The binder covered a patch of short strands and connecting loops on a bulb-type lectin domain-containing protein from Hymenobacter montanus. The surface mixed aromatic and aliphatic side chains with arginines and stretches of accessible backbone.

The target sequence: MKSTLKFSLFTALLSLGLAGCSKEEAPTPKAPSAATTTADTNGENRLRVGERLTTNQFLQSPNGQYRLVMQSDGNLVIYRLADLSARWSSRTAGTPGAFCTMQGDGNFVVYAPNGRPRASTGARTGFRNDHYAFLADNGTLFLAIAGYGVVAVNR

The starting design, a minibinder of 85 residues: NELDDIEQEFFRLPNGFKALLRRGKDDDGKDFYYFFLLPADYEYDEDDEDFDDDEYPHFNLNPDSALDVLRQLRAGEEEINVPFQ

All structures and binding outcomes here were computed, and none was measured. Each trial was compared with the working design, meaning the best one up to that point, and edits always refer to the binder.

At the start, the binder's fourth strand lay alongside target Arg124, while its C-terminal loop ran past target Ala152 and reached toward Trp88 and Phe108. Binder Phe17, Leu37 and Pro57 gathered around target Tyr148.

The first trial, L37V+N60F, was predicted to bind worse. In the binder's third strand, Leu37 had touched target Tyr148 and Val151, and the shorter valine reached only Tyr148. In the fourth strand, Asn60 had merely grazed target Gly122 and Arg124, whereas Phe60 made a backbone hydrogen bond with Gly122 and rested against Arg124. The binder also moved, and its Asn81 lost a hydrogen bond to the backbone of target Arg155. Neither edit could be blamed alone, and both were dropped.

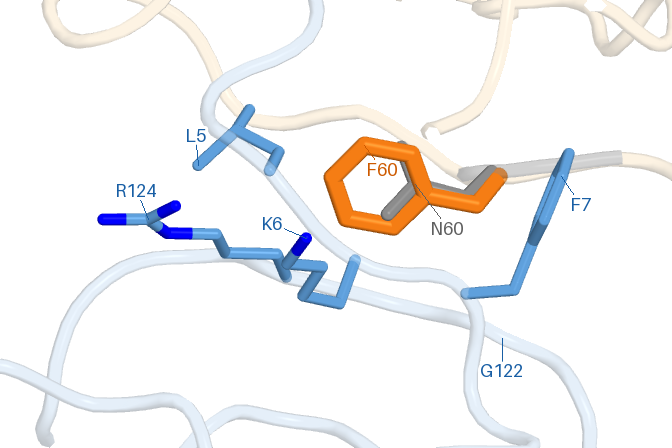
N60F near target Gly122 and Arg124, with the old binder laid onto the new pose; the old side chain is gray, the new one orange and the target's residues blue. Dashes in these pictures mark polar contacts in a single prediction; some don't hold up in repeat predictions, and the text doesn't count them.

H58F+E79P left predicted binding essentially unchanged. Phe58 kept both the backbone hydrogen bond and the side-chain contact that His58 had made with target Arg124, as one might expect when one flat ring replaces another. In the binder's C-terminal loop, Pro79 still touched target Phe142 but gave up the salt bridge from Glu79 to target Arg155. That bridge therefore seemed dispensable, unless the two edits offset each other. The working design stayed as it was.

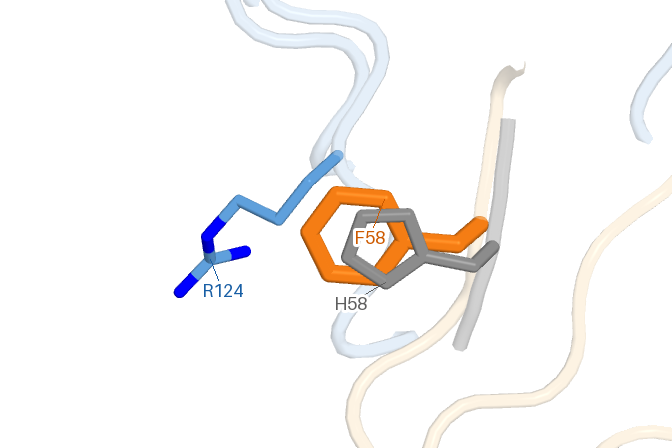
H58F beside target Arg124.

E55Q was predicted to be harmless, though it brought no gain and was not kept. This loop residue only brushed target Tyr148 as either glutamate or glutamine, so its charge probably had little bearing on the interface.

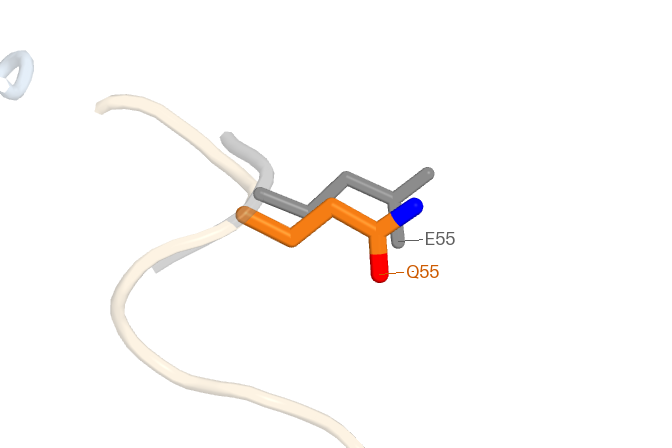
E55Q, with no target residue near enough to be drawn.

With I80E+N81R, predicted binding was sharply reduced, and the calculation could not place the binder reliably. Ile80 had made a backbone hydrogen bond with target Ala152. Asn81 had lain against target Ala152 and Arg155 while hydrogen bonding to the backbone of Asn154 and Arg155. A long, positive arginine may have been a poor substitute for a compact amide so near Arg155, but the new charge at position 80 could also have disturbed the loop.

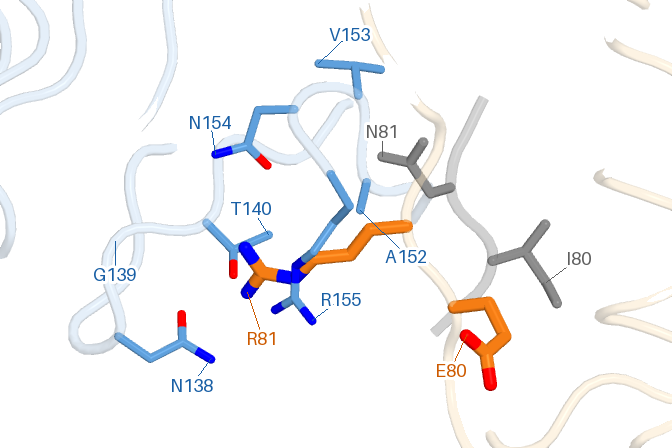
I80E+N81R laid onto the earlier design's pose, near target Ala152, Val153, Asn154 and Arg155.

The calculation disfavored L37F+F84I. Phe37 retained the leucine's contacts and added target Ile145. Near the binder's C terminus, Phe84 had sat in a pocket formed by target Trp88, Phe108, Ala119, Ser120, Thr121 and Val153, and isoleucine no longer reached Thr121 or Val153. Binder Phe59 also lost touch with target Leu143. Poorer filling of the pocket was a plausible cause, although the pair did not isolate it.

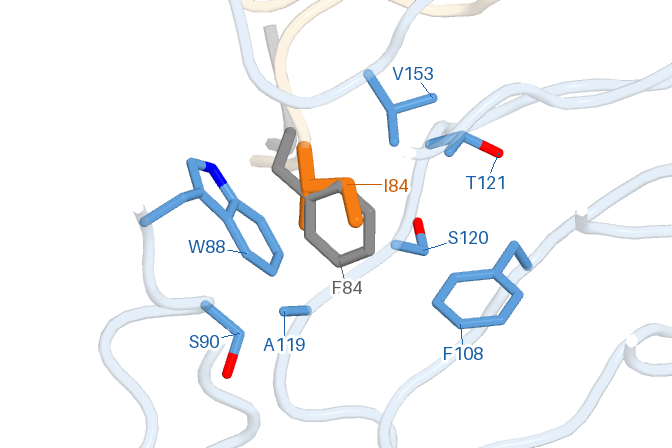
F84I among target Trp88, Phe108, Ala119, Thr121 and Val153.

F59V was predicted to be very harmful. From the fourth strand, the ring of Phe59 had spanned target Thr121, Ala123, Leu143 and Val151, and with valine no dependable binding arrangement emerged. Valine suits a strand and is hydrophobic, so what was missing was probably the reach and breadth of the ring.

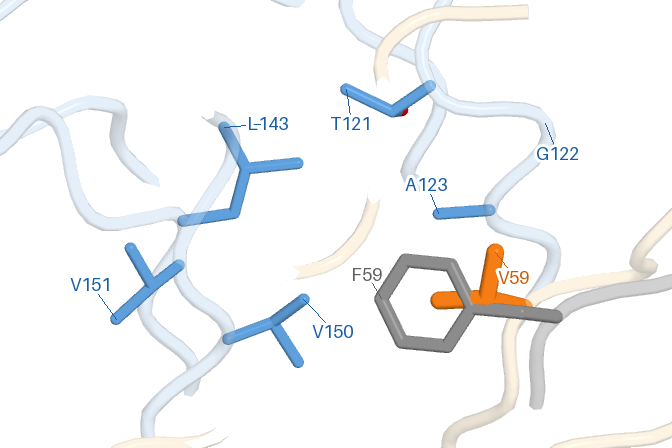
F59V facing target Thr121, Ala123, Leu143 and Val151.

The F84A variant was predicted to bind far worse, and its position on the target became uncertain. A methyl group could hardly fill the space the ring had occupied by target Trp88 and Phe108, which suggested that this pocket was a major anchor.

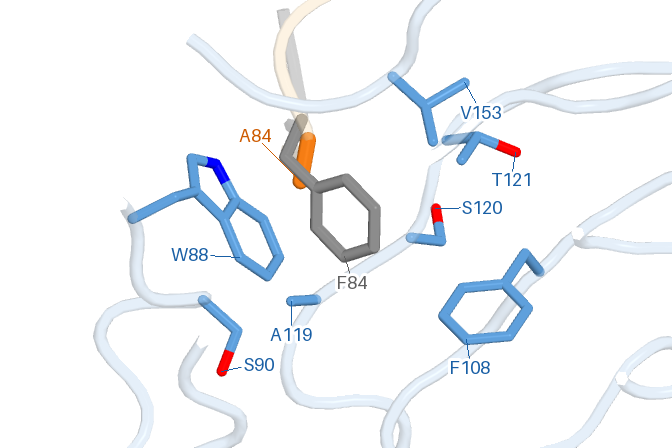
F84A at the pocket formed by target Trp88, Phe108, Ala119 and Val153.

F84E was strongly disfavored by the calculation, which again found no trustworthy complex. Glutamate is longer than alanine, but entering the largely nonpolar pocket would have meant stripping water from a carboxylate, probably with little in return.

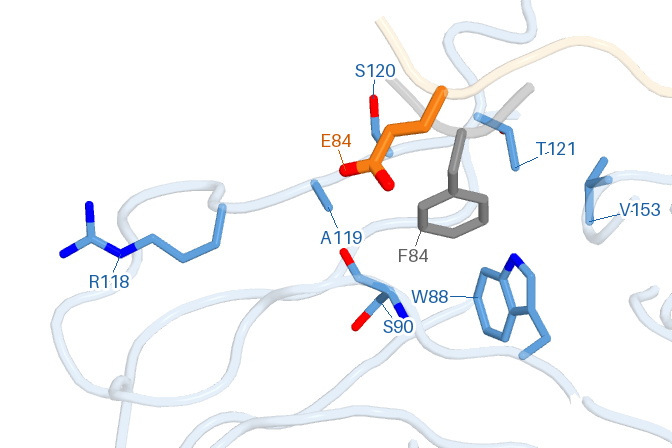
F84E laid onto the earlier design's pose, near target Trp88, Arg118, Ala119 and Val153.

For P57G+E79R, predicted binding was reduced. In the loop before the fourth strand, Pro57 had nestled against target Thr125, Ile145 and Tyr148, while glycine offered only a backbone hydrogen bond to Tyr148. Arg79 kept the contact with target Phe142 but lost the salt bridge to Arg155. The binder settled differently, with its Phe59 leaving target Leu143 and its Phe84 leaving Val153. Since the bridge had been lost before without evident cost, a looser glycine loop or repulsion between the arginines seemed likelier explanations.

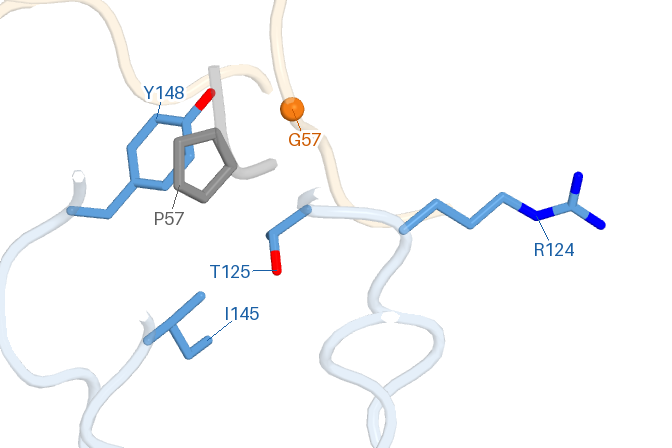
P57G beside target Thr125, Ile145 and Tyr148.

Y34R was predicted to be helpful and entered the working design. Neither tyrosine nor arginine at this third-strand position made a lasting contact with the target, and binder Leu37 actually lost its contact with target Val151. The contacts did not explain the gain.

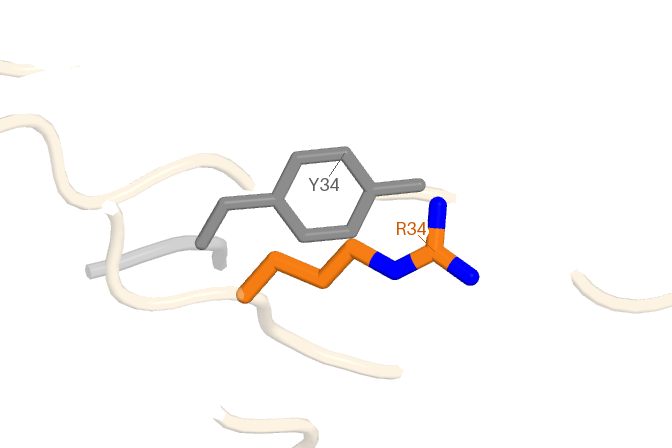
Y34R, with no target residue near enough to be drawn.

Adding Y56F+P57L improved predicted binding, and both edits were carried forward. Tyr56 had only skimmed target Arg124 and Tyr148, whereas Phe56 lay properly against Tyr148. Leu57 exchanged the proline's contacts with target Thr125, Ile145 and Tyr148 for a backbone hydrogen bond to Tyr148. Binder Leu37 gained a backbone hydrogen bond to the same tyrosine, although binder Asn60 lost one with target Gly122. A better fit around Tyr148 may have been responsible, but the credit belonged to the pair. Glycine at position 57 had also bonded to Tyr148 in a disfavored variant, so that bond alone was no guarantee.

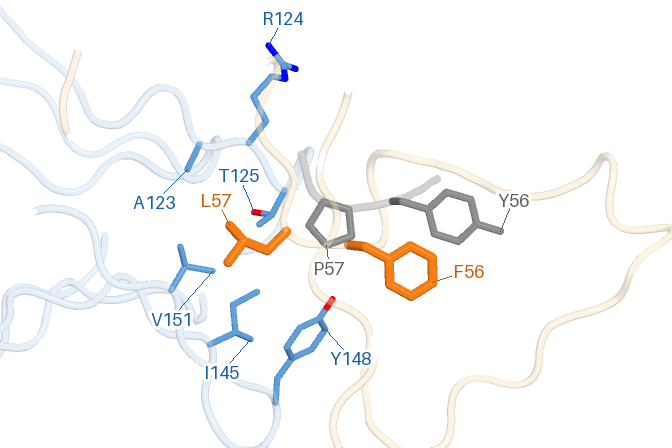
Y56F+P57L near target Arg124, Thr125, Ile145 and Tyr148.

F84L was predicted to bind much worse. Leucine still touched target Trp88, Phe108, Ala119, Ser120 and Val153, but lost the phenylalanine's contacts with Ser90 and Thr121 and its backbone hydrogen bond with Val153. The binder was displaced, and its Leu37 came away from target Tyr148 and Gly149. Hydrophobicity alone was apparently not enough, and the pocket seemed to need a broad, flat ring.

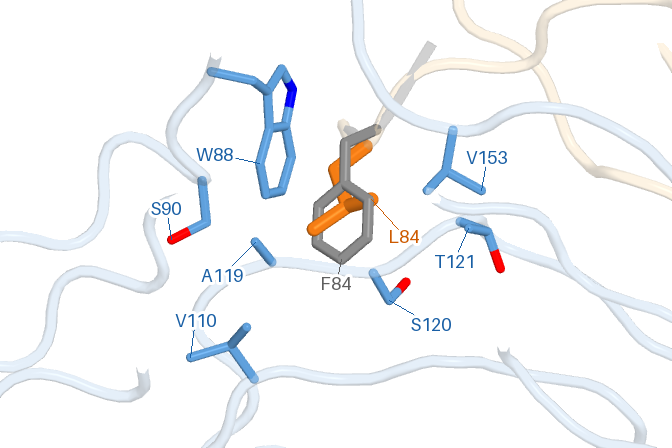
F84L among target Trp88, Ser90, Ala119, Thr121 and Val153.

The calculation favored F17R, which joined the working design. In the second strand, Phe17 had rested on target Tyr148 and Gly149. Arginine stayed against Tyr148 and added a hydrogen bond to its backbone, something a phenyl ring cannot do. Elsewhere, binder Asp54 gained a salt bridge with target Arg124, Phe59 met target Thr121, and Asn60 recovered its backbone bond with target Gly122, while binder Leu37 lost its hydrogen bond to Tyr148 and some neighboring contacts. The benefit may have come from this wider adjustment as well as from the arginine itself.

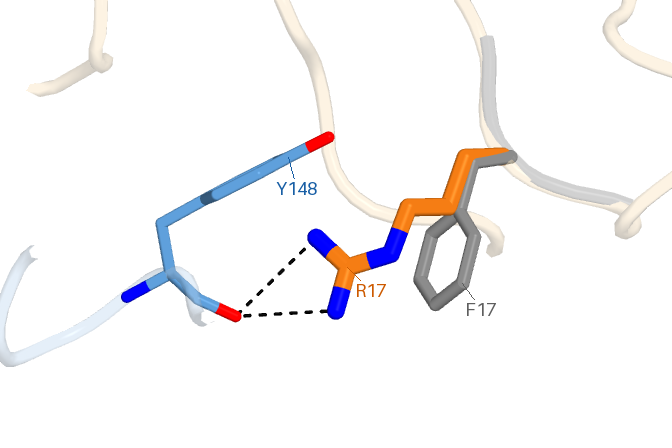
F17R beside target Tyr148, with the old binder laid onto the new pose.

V82L was predicted to be harmful. Leucine preserved the valine's backbone hydrogen bond with target Ala152, added another with Arg155, and touched Val151 and Val153. However, the binder moved, separating its Phe59 from target Thr121, its Asp68 from Arg155 and its Asn81 from Ala152. The longer side chain seemed to have won local contacts at the expense of the overall fit, and valine was retained.

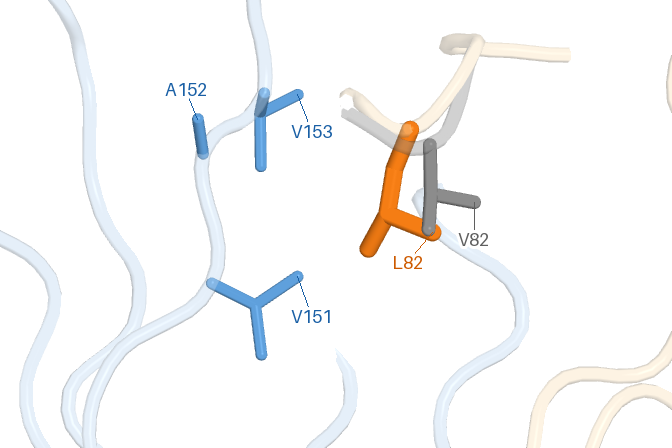
V82L near target Val151, Ala152 and Val153, with the old binder laid onto the new pose.

Predicted binding was greatly reduced by F84Y. Tyrosine kept the phenylalanine's pocket contacts, reached target Val110, and formed hydrogen bonds to the backbone of Phe108, Val110 and Ala119, plus a backbone bond with Arg155. The binder was repositioned, and its Phe59 lost target Thr121. The local contacts did not account for so large a penalty, though burying the hydroxyl may have cost more than its bonds repaid.

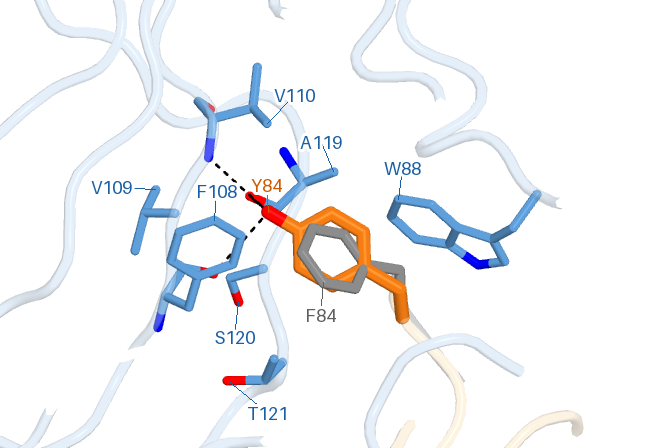
F84Y among target Trp88, Phe108, Val110 and Ala119.

F84N was also predicted to bind far worse, and yielded no reliable placement. The small, polar amide presumably could not replace the ring's broad contact with target Trp88, Phe108 and their neighbors, even without carrying a charge.

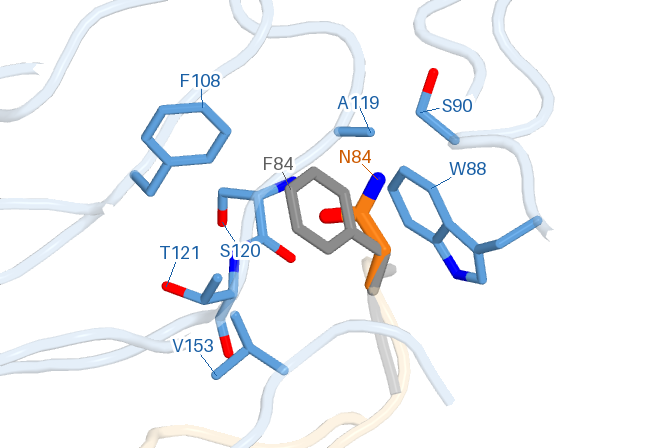
F84N laid onto the earlier design's pose, near target Trp88, Phe108, Ala119 and Thr121.

The best design overall carried F17R+Y34R+Y56F+P57L. It was predicted to bind far better than the starting design, and its interface was modelled with confidence.

Its sequence: NELDDIEQEFFRLPNGRKALLRRGKDDDGKDFYRFFLLPADYEYDEDDEDFDDDEFLHFNLNPDSALDVLRQLRAGEEEINVPFQ

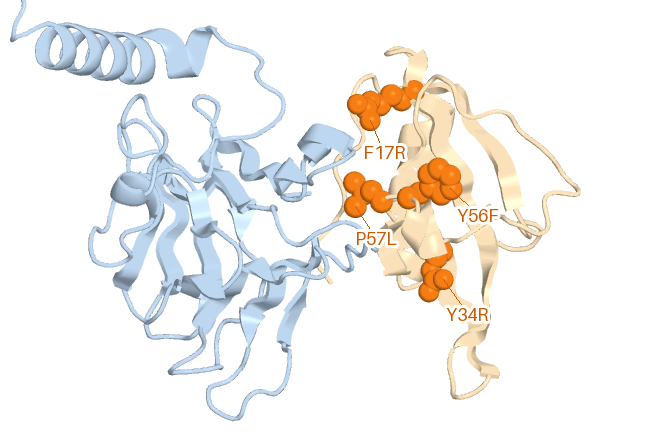
The whole final complex, with the target pale blue, the binder pale orange and the side chains that differ from the start as orange spheres.

Taken together, the predictions favored a binder anchored by phenylalanines. Binder Phe84 filled the pocket by target Trp88 and Phe108, where smaller, aliphatic, polar, charged and hydroxyl-bearing replacements were all disfavored. Binder Phe59 covered target Thr121, Ala123 and Val151, and valine could not stand in for it. Around target Tyr148, the calculation preferred an arginine at binder position 17, able both to lie against the residue and to bond to its backbone, together with the Phe56 and Leu57 pair. Leu37 remained there too, though its replacements were tested only in pairs. Arg34 was favored for reasons the interface did not reveal.

Between these sites, the favored model ran backbone hydrogen bonds from binder positions 58, 60, 82 and 85 to target Arg124, Gly122, Ala152 and Ser120, respectively. Compact Asn81 and Val82 suited the target's C-terminal stretch, and binder Asp54 and Asp68 paired with target Arg124 and Arg155, although neither aspartate was tested. Positions 55 and 58 appeared tolerant of the changes tried. The predictions argued against altering either anchoring ring, putting charges at positions 80 and 81 together, or adding bulk that gained local contacts while unseating the rest of the binder.